# Mutating a nanobody against bacterial 8-oxo-dGTP diphosphatase

The target is a bacterial 8-oxo-dGTP diphosphatase, an enzyme that breaks down an oxidized nucleotide before it can enter DNA. The site in question spans strands, helices and loops, and mixes aromatic, aliphatic and charged side chains.

Target sequence: MITVVAAIIRQDNTILLTRRKQGQWLAGYWEFPGSKLEDVETLQACLEREIHEELRLTVQAGDVVSTNIHTYDHATIRLVALETTIKEGSPVLTVHDDMAWVPVSRLLNYQLAPADIPVAQMLADR

Starting nanobody (VHH): EVQLVESGGGLVQAGGSLRLSCAASGRSISRYIMGWFRQAPGKERTFVARIEGKYGTTYYADSVKGRFTISRDNAKNTVYLQMNSLKPEDTAIYYCAAIESLFHSKGKEYWGQGTQVTVSS

In silico complex, binder last:
């Protein structure tokens, strides 16, 4: 089982979604930006490092919002979503080809990566 | 650790069909996520299709949905791309690829040498 950390980055009543570049294996899917947890990292450290690498943002990771298990044909993923606050900077796309600030009520209108759908459902419900 | 060799490319008229093959050796393709990518002249390489794992779940880029079909034959250790209703914009070098994991990754990737597909009007 692989643990993946995902960032719930809010601006007012919207949440950041990003889309993978066309040259990547997950091309065309929208996701909450995130990373695989390394063996010795805390969830917060992993998320803060990855968001800086992928989006050039300095962020502070907060509390767990949800934890969901999703089984792909090749792997089982534990996706841990964390509240995330921007401390410095604006998003710069390095591995993604698009981004959107999406109202919580419209998150499910996007073609989300399968593992991200339960997170979006939970957020849309509250 | 796995070696991939593509074949089946060529020149075809718009509206025509081609079937690409990717013969794998060294390891069983069932251990990998197998995929096809393409690179048009002067463009970045883009994802076309993939087939996953134990159950063979498939995914496609929007530009090829309904026209292209990825499949595999585990007994022959071969992956296929059936390309129908070809358009000039499908002209590219097509690469077969294999990876062990989709997530966040510096995972090992294995690539074939590519096969040229040219679609004329």

Every structure and outcome here comes from computation, with nothing measured at the bench. Numbering runs sequentially along each chain and follows no antibody scheme. Each mutant is built on, and compared with, the best design so far, which I call the baseline. The first baseline is the starting nanobody, which cannot be placed reliably on the target.

## Leucine in place of Glu100

This CDR3 mutant scores level with the baseline and is not kept. Trading a carboxylate for a hydrophobic branch gives a Leu100 that only grazes the target's His74, probably burying too little surface to matter.

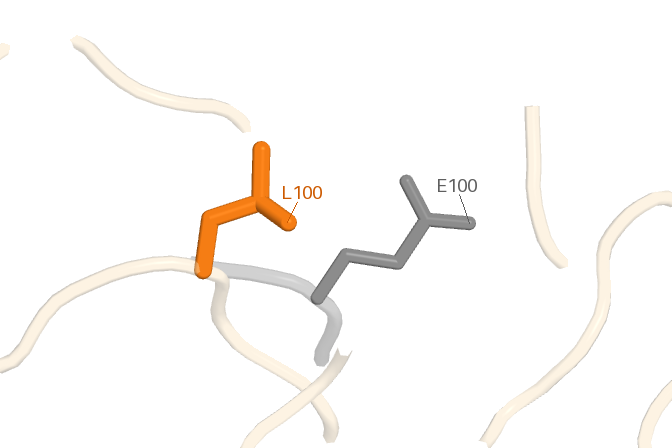
Leucine in place of Glu100, with the old side chain gray and the new one orange; target residues, blue in these close-ups, are too distant to be drawn here. Only one of the repeated predictions is pictured each time, with dashes for its possible hydrogen bonds; the text counts only contacts that most of the models share.

## Leucine in place of Glu52, phenylalanine in place of Glu109

Together, these mutations in CDR2 and CDR3 underperform in silico. Both turn an acid into a hydrophobic residue, yet the nanobody still has no dependable placement. Neither can be blamed individually, and both glutamates stay.

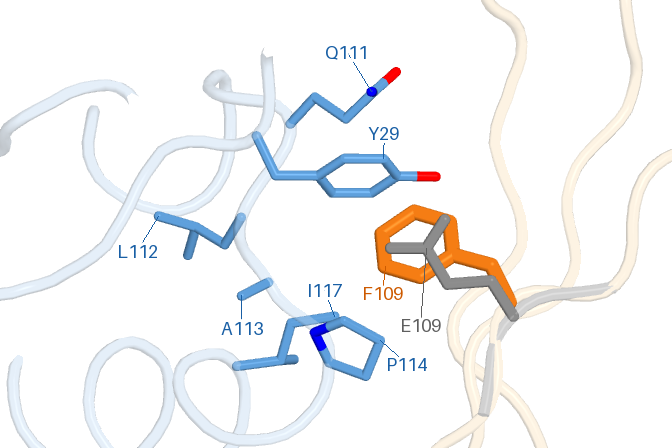
Phenylalanine in place of Glu109, with the old binder overlaid on the new pose, near target residues including Tyr29, Gln111 and Ile117.

## Lysine in place of Ala97

Lysine at the base of CDR3 scores below the baseline, so alanine remains. A long, charged side chain may be hard to accommodate where there was only a methyl group, but both complexes are too uncertain for contacts to explain the result.

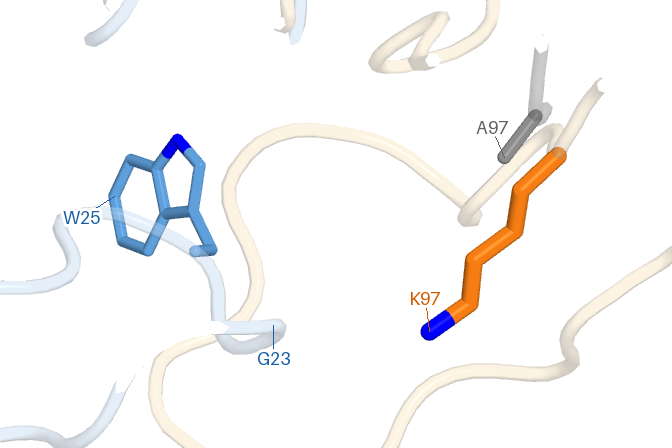
Lysine in place of Ala97, beside the target's Gly23 and Trp25.

## Leucine in place of Gly35

This mutation at the end of CDR1 underperforms in silico and is dropped. Leucine needs room that glycine does not, so crowding is a possibility, though there is no trustworthy pose to check it against.

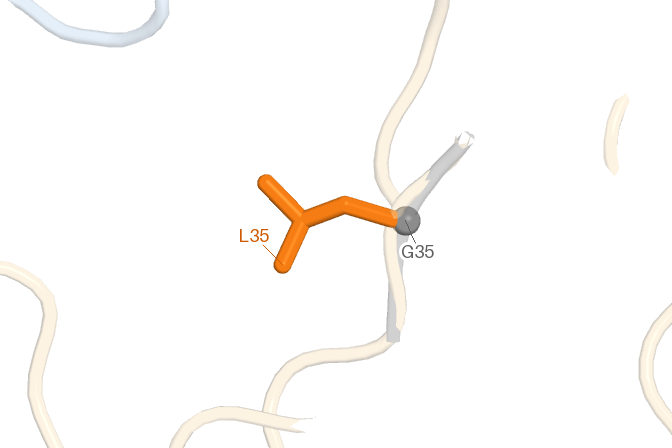
Leucine in place of Gly35, with the old binder overlaid on the new pose and no target residue in range.

## Tryptophan in place of Ile99

With tryptophan at this CDR3 position, the design scores below the baseline. The indole offers more surface to bury than isoleucine, but the docking stays unresolved and gives no clue to the loss. Ile99 is retained.

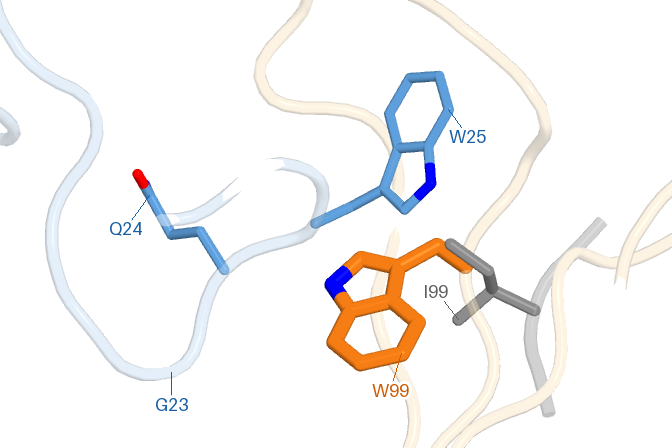
Tryptophan in place of Ile99, with the target's Gly23, Gln24 and Trp25.

## Valine in place of Gly35

The valine mutant scores below the baseline and is discarded. Again, no reliable contacts are available. Since valine and leucine both lose to glycine, this CDR1 position may have little room for a branched side chain.

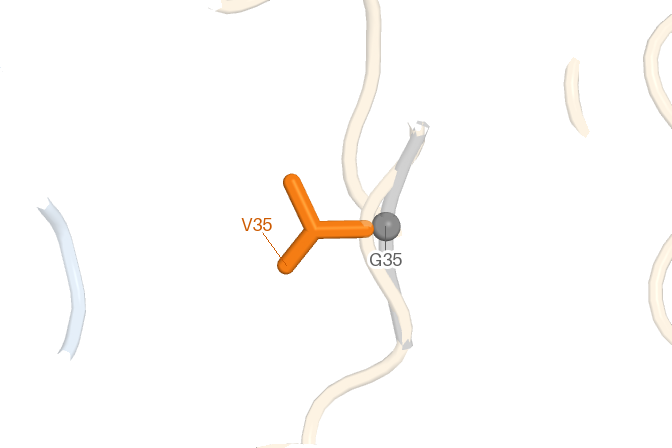
Valine in place of Gly35, with the old binder overlaid on the new pose and no target residue nearby.

## Serine in place of both Thr57 and Glu109

The double serine mutant underperforms in silico, leaving the starting sequence as the baseline. It removes a methyl group from CDR2 and a negative charge from CDR3. The orientation on the target is still uncertain, and the two effects cannot be separated.

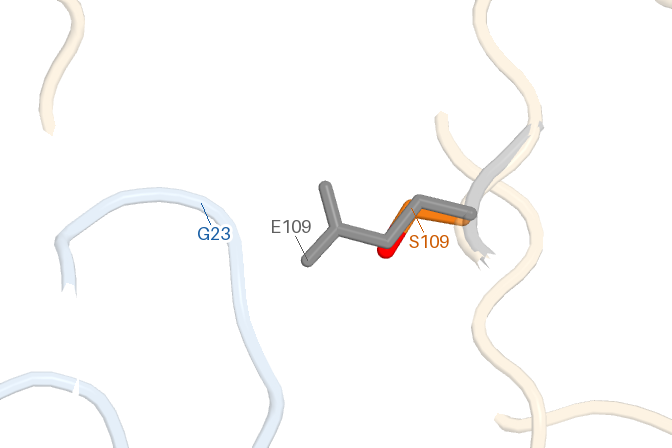
Serine in place of Glu109 near the target's Gly23, with the old binder overlaid on the new pose.

## Lysine in place of Arg31, tyrosine in place of Ser101

This pair outperforms the starting design in silico and becomes the baseline. The nanobody now has a credible pose. In CDR3, Tyr101 lies against the target's Ile2, Lys36 and Ile77, while Lys31 in CDR1 keeps its positive charge and just brushes the target's His74.

An aromatic ring can cover isoleucines and the aliphatic stem of a lysine in a way that serine cannot. That makes Tyr101 the likelier contributor, but no mutant tests either mutation alone.

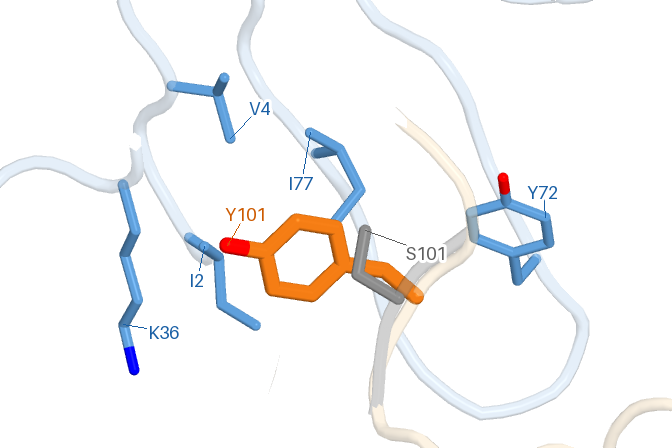
Tyrosine in place of Ser101, with the old binder overlaid on the new pose, among the target's Ile2, Val4, Lys36, Tyr72 and Ile77.

## Tyrosine in place of Leu102

Here the mutant scores far below the baseline and is set aside. Leu102 in CDR3 nestles against the target's Trp25 and Leu26, and with tyrosine the pose becomes unreliable. This hydrophobic patch seems to suit a compact aliphatic group better than a longer, rigid ring with a polar tip.

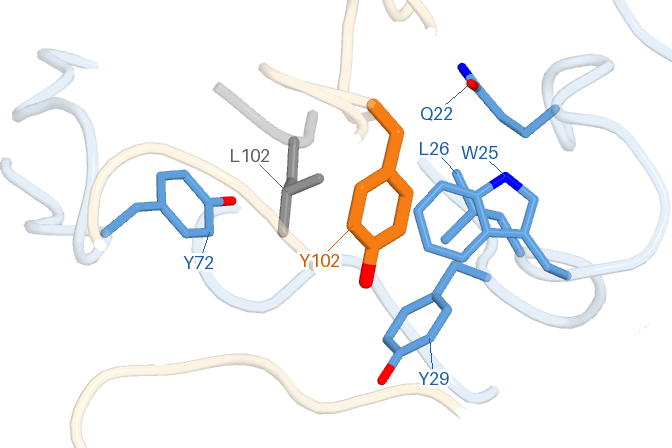
Tyrosine in place of Leu102, with the target's Gln22, Trp25, Leu26, Tyr29 and Tyr72.

## Phenylalanine in place of Ala97

Phenylalanine underperforms by a wide margin in silico, so Ala97 stays. In the baseline, the alanine methyl rests directly on the target's Trp25, whereas the mutant has no convincing placement. A phenyl ring here plausibly takes up space that the target's indole needs.

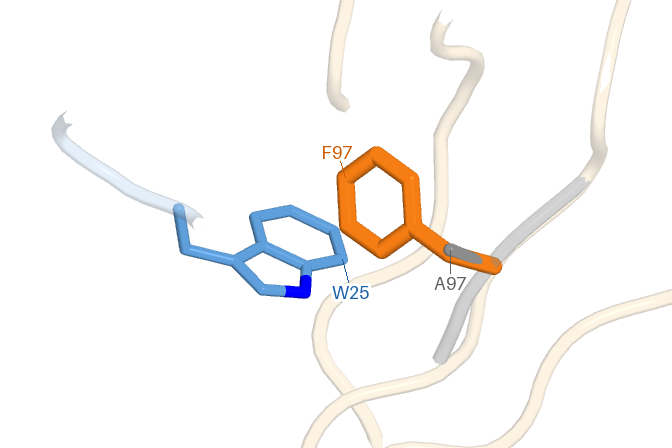
Phenylalanine in place of Ala97, overlaid on the baseline pose beside the target's Trp25.

## Aspartate in place of Tyr32

This CDR1 mutant scores about the same as the baseline, which is left unchanged. Neither tyrosine nor aspartate makes a consistent contact with the target, which probably explains why such a large change in chemistry has so little effect.

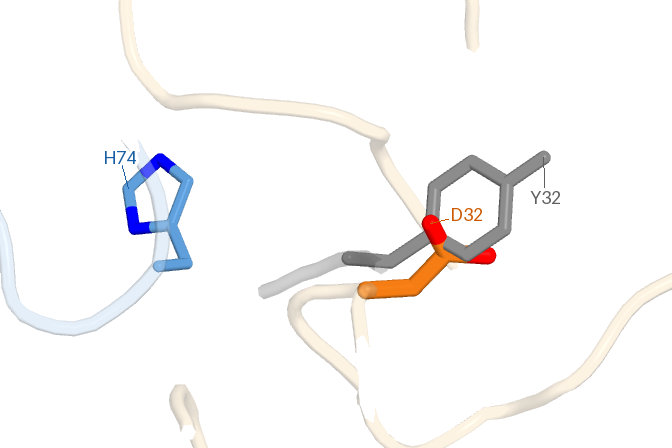
Aspartate in place of Tyr32, with the target's His74.

## Leucine in place of Gly35, on the Lys31 and Tyr101 background

On this background, leucine scores far below the baseline and is not carried forward. Gly35 makes glancing contact with the target's Trp25, and adding the side chain costs the design its well-defined pose. Glycine may leave clearance for the indole or for the nanobody's own neighboring residues, which would also fit the earlier leucine and valine results.

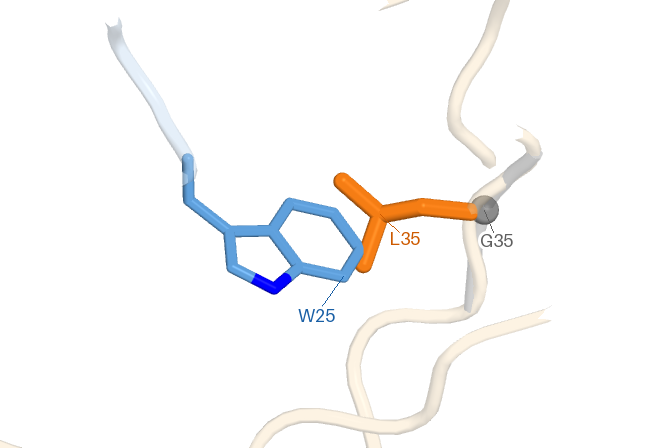
Leucine in place of Gly35, overlaid on the baseline pose next to the target's Trp25.

## Glycine in place of Phe103

Removing this CDR3 ring gives a mutant that scores above the baseline and replaces it. Phe103 lies against the target's Val4, Tyr72, Ile77 and Ala115, whereas Gly103 only skims the target's Arg20, Leu26 and Glu31.

The gains appear elsewhere in the loop. The nanobody's Glu100 now leans on target Ile2, and its Glu109 forms a salt bridge with target Arg20 while resting against target Trp25. My reading is that a small, flexible residue lets CDR3 settle better as a whole. A side chain can look well packed and still hold its neighbors back.

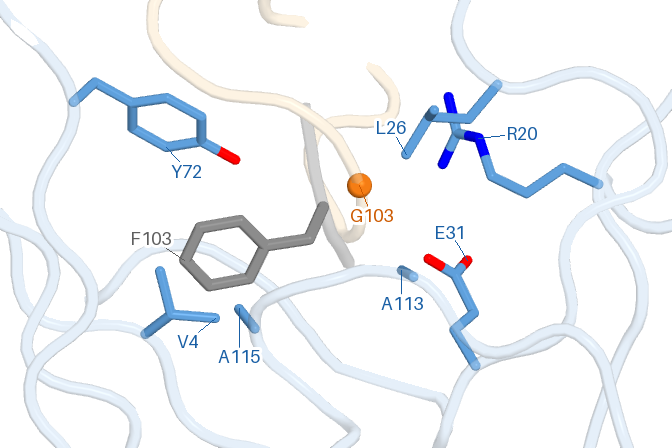
Glycine in place of Phe103, among target residues including Val4, Arg20, Leu26, Glu31, Tyr72 and Ala115.

## Glycine in place of Tyr55

This CDR2 mutant far outperforms the baseline in silico and is carried forward. Where Tyr55 rests against the target's Asp73, Gly55 makes a backbone hydrogen bond to it. The nanobody's Gly56 adds a backbone hydrogen bond to the same aspartate, and its Glu52 gains one to that residue's main chain.

Backbone NH groups in a turn are good partners for a carboxylate, and glycine probably helps the turn close around it. The nanobody's Glu109 loses its salt bridge to target Arg20 and its packing against target Trp25, but the trade appears well worth it.

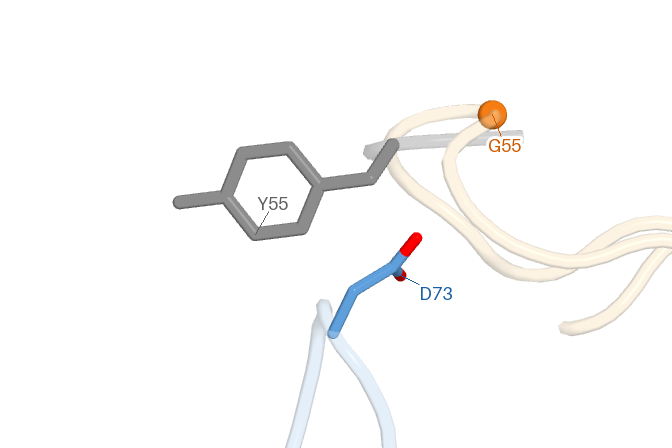
Glycine in place of Tyr55, beside the target's Asp73.

## Asparagine in place of Gly35, glutamine in place of Gly103

The combination scores far below the baseline, and both glycines stay. Beforehand, Gly35 lightly contacts target Trp25, and Gly103 sits at the edge of target Arg20, Leu26 and Glu31. With the amide side chains added, the nanobody can no longer be placed with confidence. Crowding would agree with the other results at both positions, but either mutation or both could be responsible.

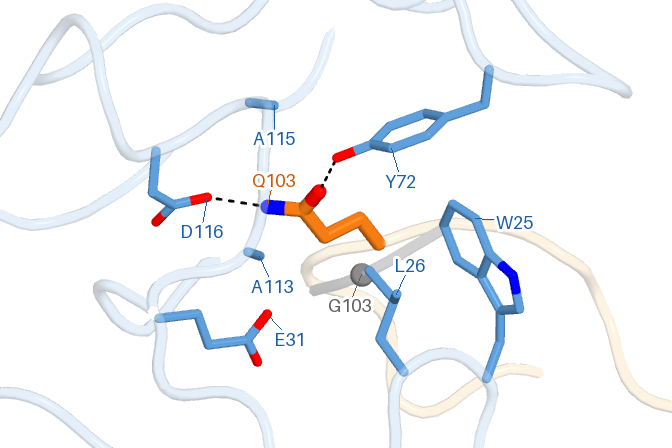
Glutamine in place of Gly103, with target residues including Trp25, Leu26, Glu31, Tyr72 and Asp116.

## Tryptophan in place of both Tyr32 and Glu109

In silico, this double mutant underperforms heavily and is rejected. In the baseline, Tyr32 grazes target His74 and Glu109 hydrogen bonds to target Trp25. The mutant docks differently: Trp32 has no lasting contact, while Trp109 lies against the target's Gln111 and Ile117 and hydrogen bonds to the backbone of its Leu112.

Those new contacts apparently do not make up for leaving the previous arrangement, although which tryptophan drives the move is unknown.

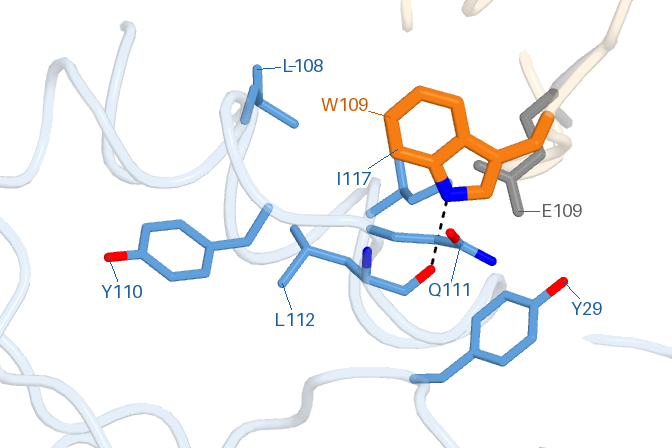
Tryptophan in place of Glu109, with the old binder overlaid on the new pose, near target residues including Gln111, Leu112 and Ile117.

## Leucine in place of Ala97

The leucine mutant scores far below the baseline and is dropped. Alanine's close fit against target Trp25 gives way to an uncertain pose. Charged, aromatic and aliphatic replacements have now all lost here, which points to size as the shared problem.

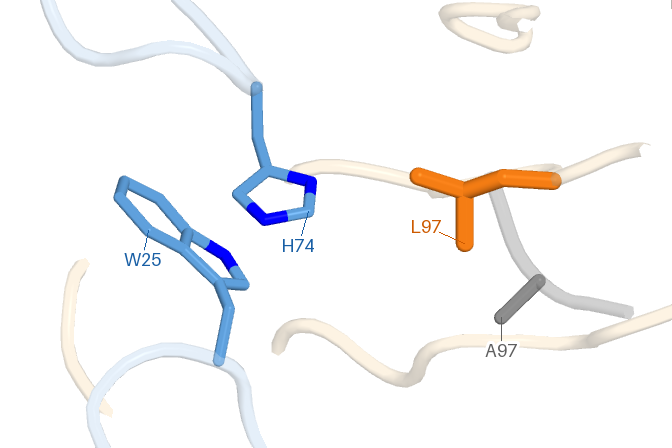
Leucine in place of Ala97, with the target's Trp25 and His74.

## Tyrosine in place of Arg50

Tyrosine at this CDR2 position underperforms in silico, so arginine is kept. Both side chains sit against target Trp25, and the nanobody's Glu109 even gains packing there, so the contacts do not explain the loss. Arginine may offer the indole a cation–π interaction that tyrosine cannot, but that is conjecture.

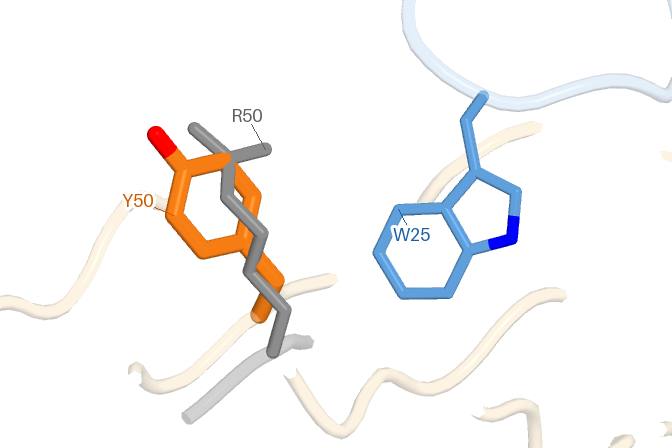
Tyrosine in place of Arg50, next to the target's Trp25.

## The best design and what this target wants

The best design has lysine in place of Arg31, tyrosine in place of Ser101, and glycine in place of both Tyr55 and Phe103. It scores far above the starting nanobody, and its interface is predicted with confidence.

Final sequence: EVQLVESGGGLVQAGGSLRLSCAASGRSISKYIMGWFRQAPGKERTFVARIEGKGGTTYYADSVKGRFTISRDNAKNTVYLQMNSLKPEDTAIYYCAAIEYLGHSKGKEYWGQGTQVTVSS

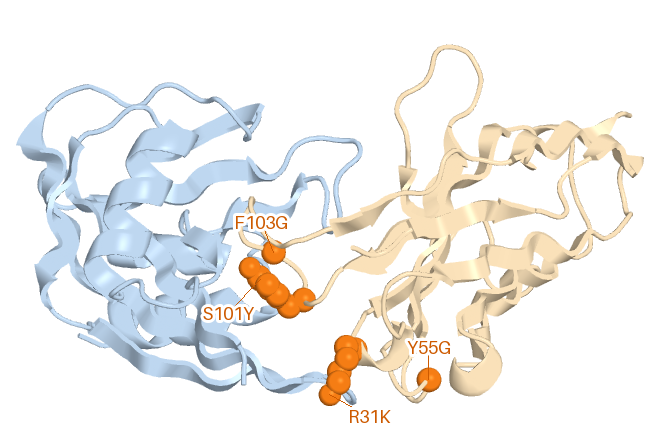
The whole final complex, with the target pale blue, the nanobody pale orange and the side chains that differ from the start as orange spheres.

The predictions favor a snug pocket around the target's Trp25. The nanobody lines it with Ile33, Phe37, Arg50, Ala97, Ile99 and Leu102, and Glu109 supplies a hydrogen bond. Among the residues tried, the preference is for glycine at 35, alanine at 97, arginine at 50, isoleucine at 99 and leucine at 102. Framework residues Glu44 and Arg45 extend the contact to the target's Gln22 and Gly23, respectively.

At the target's Asp73, they favor backbone hydrogen bonds, supplied by nanobody residues 53 to 56 with glycine at 55.

Along CDR3, the favored design puts an aromatic Tyr101 over the target's Ile2, Val4, Lys36, Tyr72 and Ile77, and keeps glycine at 103. Its His104 sits against target Val4, Gly34 and Leu79 and hydrogen bonds to target Asp116. Salt bridges join its Glu100 to target Lys36 and its Lys106 to target Glu53, though no mutant tests the histidine or these charge pairs in the final pose.

The main thing the predictions argue against is extra bulk, especially at nanobody positions 35, 97 and 102 beside the target's tryptophan, and at 55 and 103, where the loops appear to need freedom to fit.